# Fitting a minibinder to an SDR family oxidoreductase

How do you persuade a small protein to trade water for the surface of an enzyme? Our site, on an SDR family oxidoreductase, combines greasy helix faces, a strand with backbone groups to satisfy, and scattered charges. Whatever covers it has to pay for the water it displaces.

Here is the target: MKSSGDLTMETNVKGVFLCCKYTIPAMIASGGGSIVNISSQSGLRGVGYSVPYAVSKAGVIHMTTVAAAQYTAQGVRVNCIAPGGVDTPQMRGSTASAEVFIDRNDSHPMGRVGTADEIANLVLWLASDEASYVSGSTYNIDGGAMALAR

And here is our starting binder, 67 residues long: MSLREQIRELRRAIMNGEPVPPKALRDHPGEKPIVIISAPYFDSLDGEDDLDEAVRANAREVAEELR

Co-folded model of the target and the binder:
């Protein structure tokens, strides 16, 4: 049996990979589309949480690039967002790695976490024709947190 | 429910600690679909003996939603 860290990396990366693998052919048959992967700021910043979770989220970010390289020409754009200040249900089995990051309002230059509407606005834009030239990118949506020098 | 509202509810569910599986969405039939894959959802599957099957079942469900 693999360790918990191995299972975590396998699950996160494999899950996103398989979802892309199974959905992209159907999207192409539907005339194209847009995939938005939701990762985490932990995939962009070295936090003190569980290494497997942080590394797996980085894997999702890079997989976005790979999928975009392979499928953009067939009408499927693939992008990723990396929210700051949110992550709660997945923490039940790995609580220490995500909690410090989620509840730290003072680590965001805007002084707060983002709202569901703010996240939805970015996803809608990435899905829209206004973003027609955008594929393979990852977007911080973190109230400026990634811009801070530590 | 509009696409904006669907995405808002999905994000709200994530913020409320709910496991949110991957989703296929579109505003109207015939429009290009949007597939949203929440990597944190897969964290909730840690420790499952049938991990491969659970992941594959979710992926197939999303593909069926595109129909």
């Amino acid at each position: 049996m693999k360790s918990s860290g191995d299972l975590t990396m396998e699950t996160n990366v494999k899950g996103v990979f398989l979802c892309c693998k199974y959905t992209i052919p159907a999207m192409i048959a539907s005339g194209g589309g847009s995939i938005v992967n939701i990762s985490s700021q932990s995939g962009l910043r070295g936090v003190g949480y569980s290494v497997p979770y942080a590394v797996s989220k980085a894997g999702v970010i890079h997989m976005t690039t790979v999928a975009a390289a392979q499928y953009t020409a067939q009408g499927v754009r693939v992008n990723c967002i990396a929210p700051g200040g949110v992550d709660t249900p997945q923490m039940r089995g790995s609580t220490a790695s995500a909690e410090v990051f989620i509840d730290r309002n003072d680590s965001h230059p805007m002084g707060r976490v983002g709202t569901a509407d703010e996240i939805a606005n970015l996803v809608l834009w990435l899905a829209s024709d206004e973003a027609s030239y955008v594929s393979g990118s990852t977007y911080n949506i973190d109230g400026g947190a990634m811009a801070l020098a530590r | 429910m509009s696409l904006r509202e669907q995405i808002r509810e999905l994000r709200r569910a994530i913020m409320n600690g709910e496991p949110v599986p991957p989703k296929a969405l579109r505003d109207h039939p015939g429009e290009k679909p949007i597939v949203i894959i929440s990597a944190p959802y897969f964290d909730s599957l840690d420790g499952e003996d049938d991990l491969d099957e659970a992941v594959r079942a979710n992926a197939r469900e999303v593909a069926e939603e595109l129909r």

Every structure and binding change I describe is a computer prediction, with no laboratory measurement behind it. All substitutions are in the binder, and each variant is built on the running best, initially the starting design.

## Isoleucine in place of Val35

We begin on the binder's strand, where Val35 touches target Thr23 and Met27 and forms backbone hydrogen bonds with Ser34 and Val36. Due to the isoleucine, the predicted interaction is undermined. No reliable pose emerges, so I can only suspect that the extra carbon crowds a snug site.

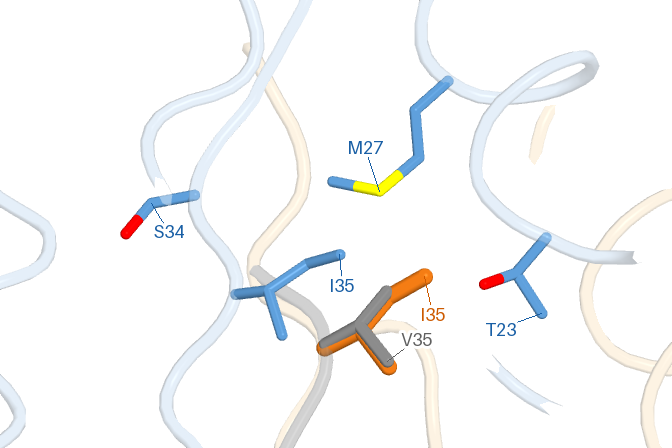
Isoleucine (orange) in place of Val35 (gray), with target Thr23, Met27, Ser34 and Ile35 in blue. Here and below, any dashes link polar atoms that lie close in one sampled model; the text follows the consensus of the predictions, so the two can differ.

## Leucine in place of Arg12, tyrosine in place of Asp43, glutamine in place of Val55

Arg12 grazes target Ala116, Asp43 bonds with target Asn12 and Lys57, and Val55 rests on target Leu18. Against the running best, this trio is predicted to make a poorer binder. Its placement is uncertain. Losing the Lys57 salt bridge could matter, as could a polar amide beside leucine.

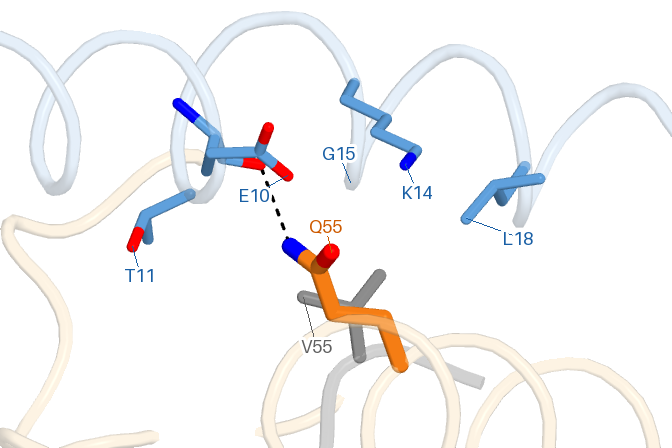
Glutamine in place of Val55, near target Thr11, Lys14 and Leu18.

## Valine in place of Ile7

In the first helix, Ile7 sits against target Ala120, Val123 and Leu124. My guess, from the prediction, is that valine leaves binding about unchanged. It reaches the same partners, so this patch seems to tolerate a smaller hydrocarbon. We keep isoleucine.

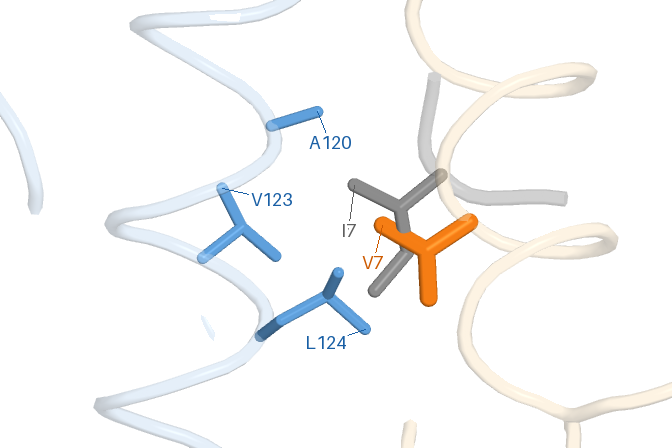
Valine in place of Ile7, beside target Ala120, Val123 and Leu124.

## Tyrosine in place of Leu66

Leu66, at the end of the third helix, covers target Thr23, Ala26 and Met27. With tyrosine, the modelled interaction suffers. There is no trustworthy pose to inspect, but a long, rigid ring may fit badly here.

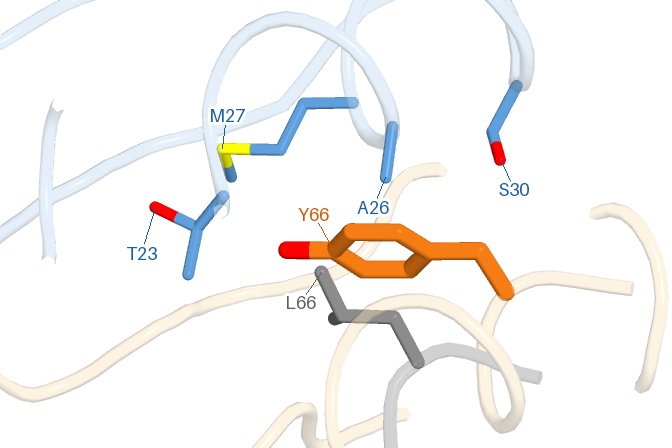
Tyrosine in place of Leu66, near target Thr23, Ala26, Met27 and Ser30.

## Isoleucine in place of Val35, threonine in place of Ile36, arginine in place of Tyr41

Val35 faces target Thr23 and Met27, its neighbor Ile36 meets target Ile38 and Val123, and Tyr41 has no lasting partner. The combination is predicted to leave us a poorer binder, without a settled pose. Isoleucine at 35 already did that alone, so we learn little about the others.

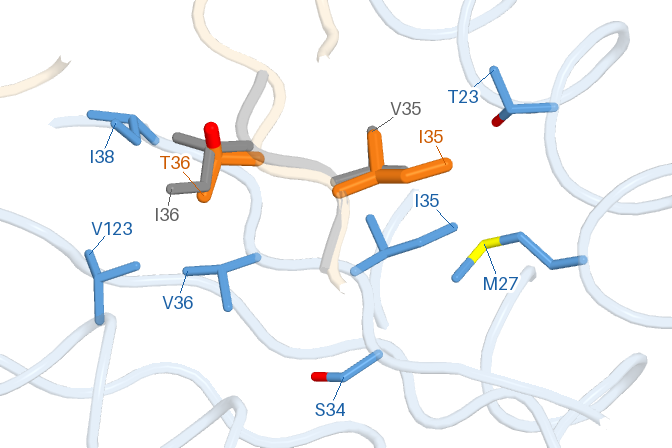
Isoleucine in place of Val35 and threonine in place of Ile36, near target Thr23, Met27, Ile38 and Val123.

## Arginine in place of Leu10, glutamate in place of Tyr41, serine in place of Ala59

Only Ala59 steadily touches the target, at Leu18, Cys19 and Tyr22. I expect these substitutions to weaken binding. The binder cannot be placed with confidence. Serine may dislike that greasy surface, or the new charges may disturb the binder's own fold.

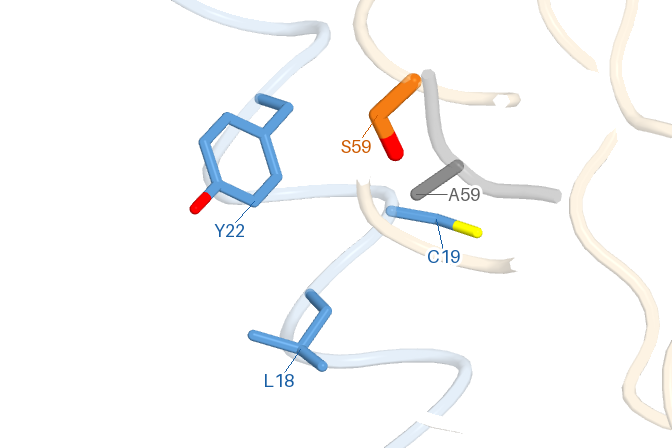
Serine in place of Ala59, near target Leu18, Cys19 and Tyr22.

## Methionine in place of Arg11

Arg11, on the first helix, lies against target Ala116 and Ile119. Due to the methionine, the predicted interaction is greatly reinforced, and this becomes the running best.

Met11 retains target Ile119 and adds Ile38, Ala120 and Val123. Look at those partners: all hydrocarbon, with nothing to compensate a charge. Methionine probably supplies flexible reach without the cost of stripping water from arginine. Nearby, binder Arg8 exchanges its salt bridge with target Asp117 for a hydrogen bond to Asn121.

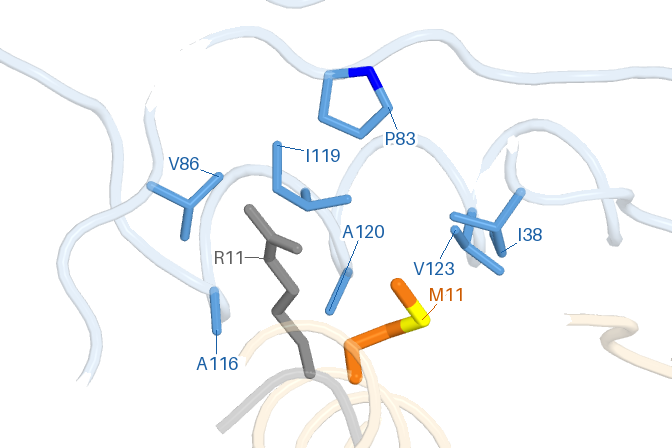
Methionine in place of Arg11, among target Ile38, Ala116, Ile119, Ala120 and Val123.

## Aspartate in place of Met15, glutamine in place of Ile34, methionine in place of Ile36

Met15 now covers target Pro83, Val86, Ala116 and Ile119. On the strand, Ile34 meets target Val36 and Ala127, and Ile36 meets target Ile38 and Val123. This variant is predicted to be a far poorer binder than the running best. Asp15 keeps only Val86, while the new strand residues merely brush the target. Dismantling so much nonpolar packing likely explains the drop, though I cannot apportion it.

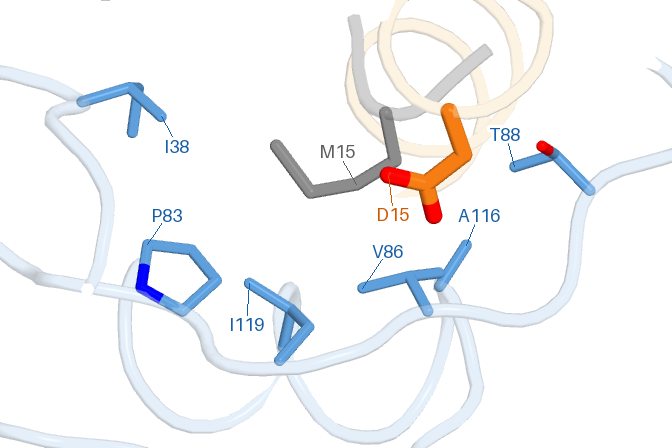
Aspartate in place of Met15, near target Pro83, Val86, Ala116 and Ile119.

## Leucine in place of Asn16

Asn16 touches target Thr88 and Pro89 and hydrogen bonds to the backbone of Gln90. My reading of the prediction is that leucine weakens binding. It still contacts Thr88 and Gln90 but cannot make that bond, which suggests this spot wants a polar partner.

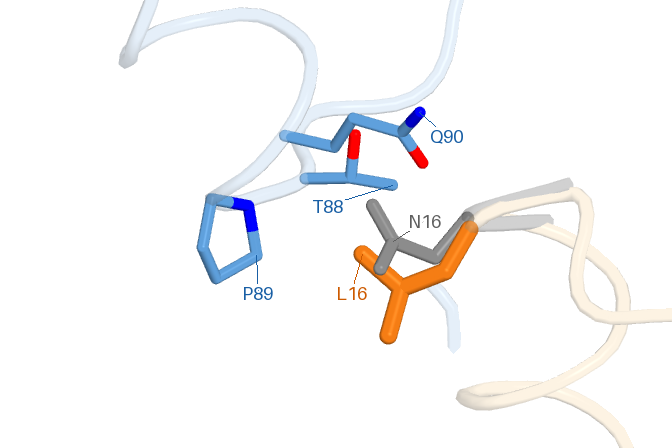
Leucine in place of Asn16, beside target Thr88, Pro89 and Gln90.

## Threonine in place of Ile7, serine in place of Arg12, serine in place of Pro33

Ile7 occupies its nonpolar patch, Arg12 now forms a salt bridge with target Asp117, and Pro33 pairs its backbone with target Ser34. Under these substitutions, the computed interaction weakens. Thr7 keeps the same neighbors and Ser33 adds a backbone bond to target Gly32, but the salt bridge disappears. That loss, a buried hydroxyl or a looser loop could each contribute.

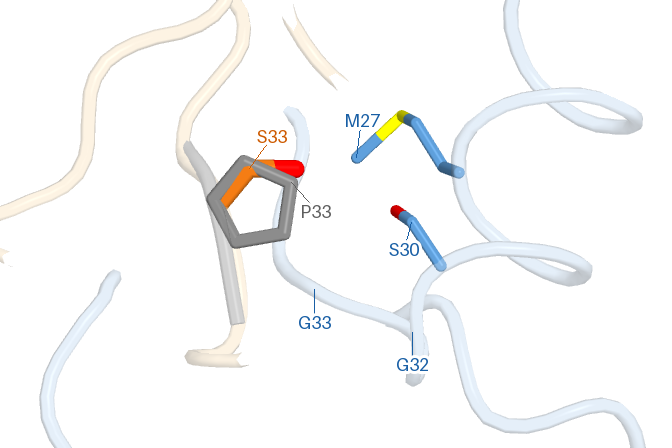
Serine in place of Pro33, near target Met27, Ser30, Gly32 and Gly33.

## Histidine in place of Arg8, threonine in place of Ile37, lysine in place of Leu51

Arg8 lies over target Asp117 and Ala120 and bonds to Asn121. Ile37 contacts target Val16, Cys19 and Ile35, and Leu51 contacts target Lys14 and Leu18. Against the running best, we get a poorer predicted binder. Each newcomer finds a hydrogen bond on the target: His8 with Asp117 and Asn121, Thr37 with Asn37, Lys51 with Thr11. Apparently these do not repay the packing lost at 37 and 51.

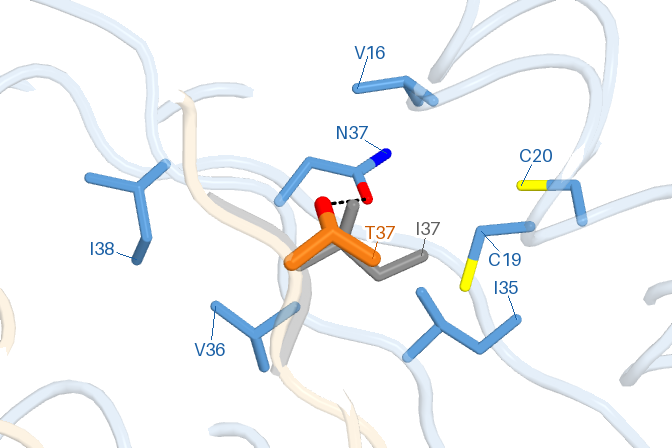
Threonine in place of Ile37, near target Val16, Cys19, Ile35 and Asn37.

## Glutamine in place of Ile7

Back to Ile7 and its partners, target Ala120, Val123 and Leu124. My guess is that glutamine weakens the modelled binding. It bonds to the backbone of Ala120 but lets go of Leu124. Given that valine was tolerated, nonpolar character seems to count for more here than exact size.

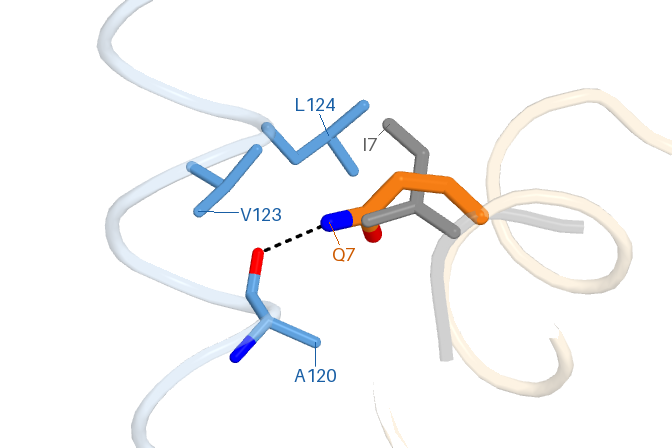
Glutamine in place of Ile7, beside target Ala120, Val123 and Leu124.

## Isoleucine in place of Leu3

Leu3, near the start of the first helix, leans on target Leu124. Due to this change of isomer, the predicted interaction is undermined. Ile3 hardly reaches Leu124, perhaps because it branches closer to the backbone.

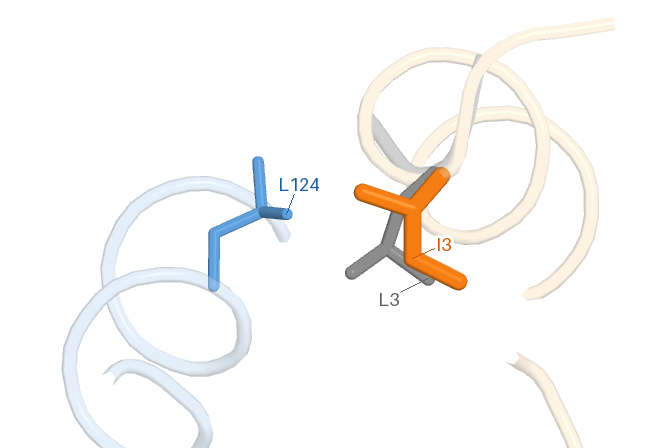
Isoleucine in place of Leu3, beside target Leu124.

## Isoleucine in place of Leu51

In the third helix, Leu51 nestles against target Lys14 and Leu18. Isoleucine is predicted to leave the binder poorer than the running best. It touches target Glu10 instead, so shape appears to matter even when the chemistry is matched.

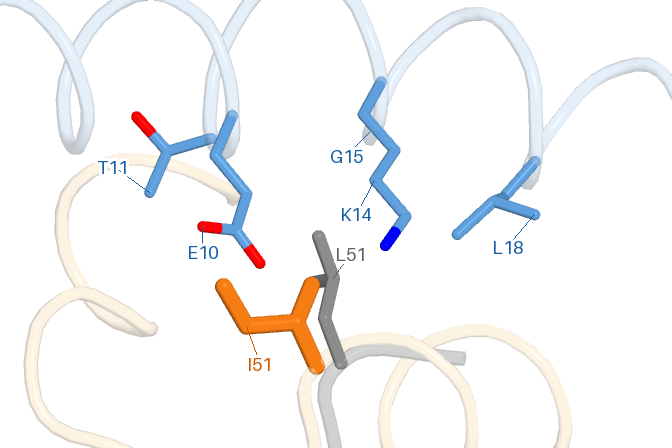
Isoleucine in place of Leu51, near target Glu10, Lys14 and Leu18.

## Phenylalanine in place of Asp52

Next door, Asp52 touches target Leu18 and hydrogen bonds to Tyr22. I expect phenylalanine to weaken binding. The ring settles against target Lys14 and Leu18, while binder Leu51 loses Lys14. It seems to sacrifice a hydrogen bond only to compete with its neighbor.

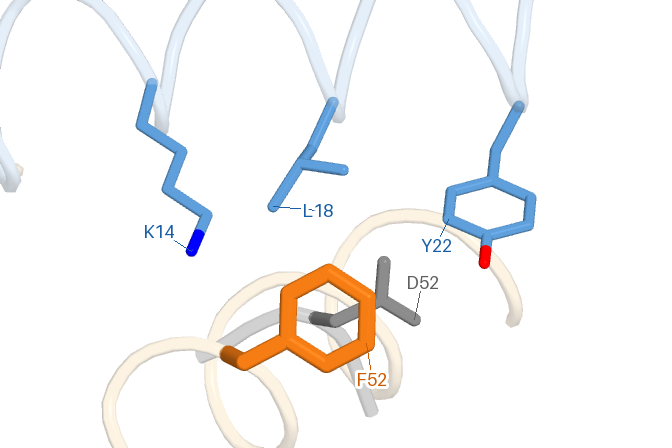
Phenylalanine in place of Asp52, near target Lys14, Leu18 and Tyr22.

## Leucine in place of Met11, leucine in place of Pro33, valine in place of Arg56

Met11 reaches across its hydrophobic patch to target Ile38, Pro33 pairs with target Ser34, and Arg56 hydrogen bonds to target Tyr22. With these substitutions, the modelled interaction is severely undermined. Leu33 preserves the pairing, but Leu11 falls short of Ile38 and Val56 touches Tyr22 without bonding. Either loss could matter.

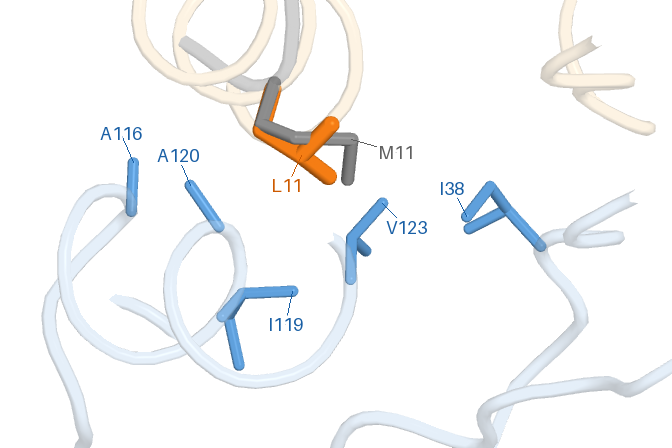
Leucine in place of Met11, among target Ile38, Ile119, Ala120 and Val123.

## Alanine in place of Pro33, lysine in place of Ala59, glutamate in place of Leu66

Pro33 bonds to the target's Ser34 backbone, Ala59 abuts target Tyr22, and Leu66 covers target Ala26, Met27 and Ser30. The prediction is for a much poorer binder. Ala33 retains the backbone bond, but neither charged residue holds a steady contact. Plausibly both prefer water, loosening the third helix from the target.

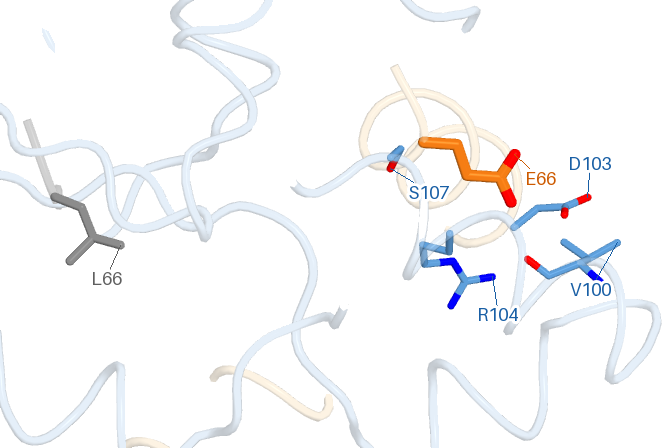
Glutamate in place of Leu66, with the old binder overlaid on the new pose and target Val100, Asp103, Arg104 and Ser107 drawn.

## Phenylalanine in place of Arg8, glutamate in place of Ala39, isoleucine in place of Val62

Arg8 spans target Asp117, Ala120 and Asn121. Ala39, in the second helix, only skims target Asn12 and Lys57, as Val62 does target Thr23. My guess, following the prediction, is that these substitutions strengthen binding, and we carry them all forward.

Phe8 lies across arginine's former partners. Glu39 forms a salt bridge with Lys57, hydrogen bonds to Asn12 and touches target Tyr53, while Ile62 closes onto Thr23. Longer side chains seem to fill gaps with suitable chemistry, though none can claim the gain alone.

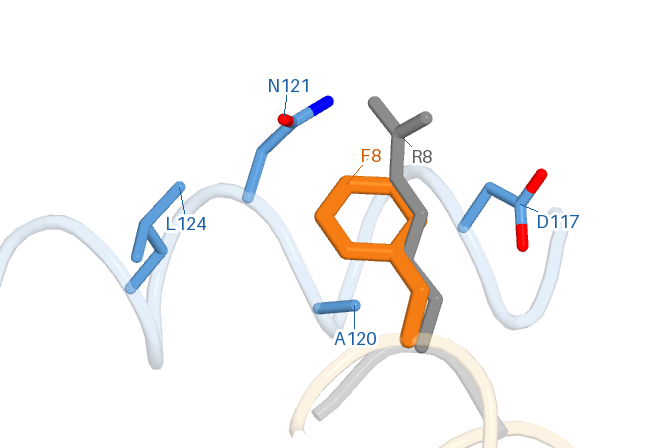
Phenylalanine in place of Arg8, near target Asp117, Ala120, Asn121 and Leu124.

## What this target asks of a binder

The best design overall carries Phe8, Met11, Glu39 and Ile62. It has a confidently modelled interface and is predicted to bind far better than the start.

Here is its sequence: MSLREQIFELMRAIMNGEPVPPKALRDHPGEKPIVIISEPYFDSLDGEDDLDEAVRANAREIAEELR

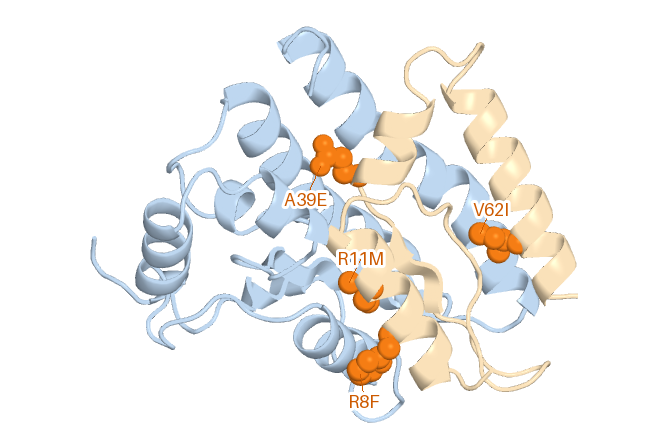
The final complex, with the target pale blue, the binder pale orange and the substituted side chains as orange spheres.

The predictions favor a first helix that lays Leu3, isoleucine or valine at 7, Met11 and Met15 along the target's hydrophobic surface. Methionine at 11 is the clearest single gain. They favor a strand, binder residues 34 to 37, that pairs with the target's backbone and stays nonpolar, with valine at 35. On the third helix, Leu51, Val55, Ala59, Ile62 and Leu66 follow the target from Lys14 to Ser30.

Polar groups appear to belong where they have partners on the target: Asn16 at the Gln90 backbone, Asp52 at Tyr22 and, on evidence from combined substitutions, Arg12 at Asp117 and Glu39 at Lys57.

Finally, the predictions argue against putting charges on greasy patches, trading packing for a stray hydrogen bond, adding bulk at 35 or 66, and assuming that isoleucine can stand in for leucine.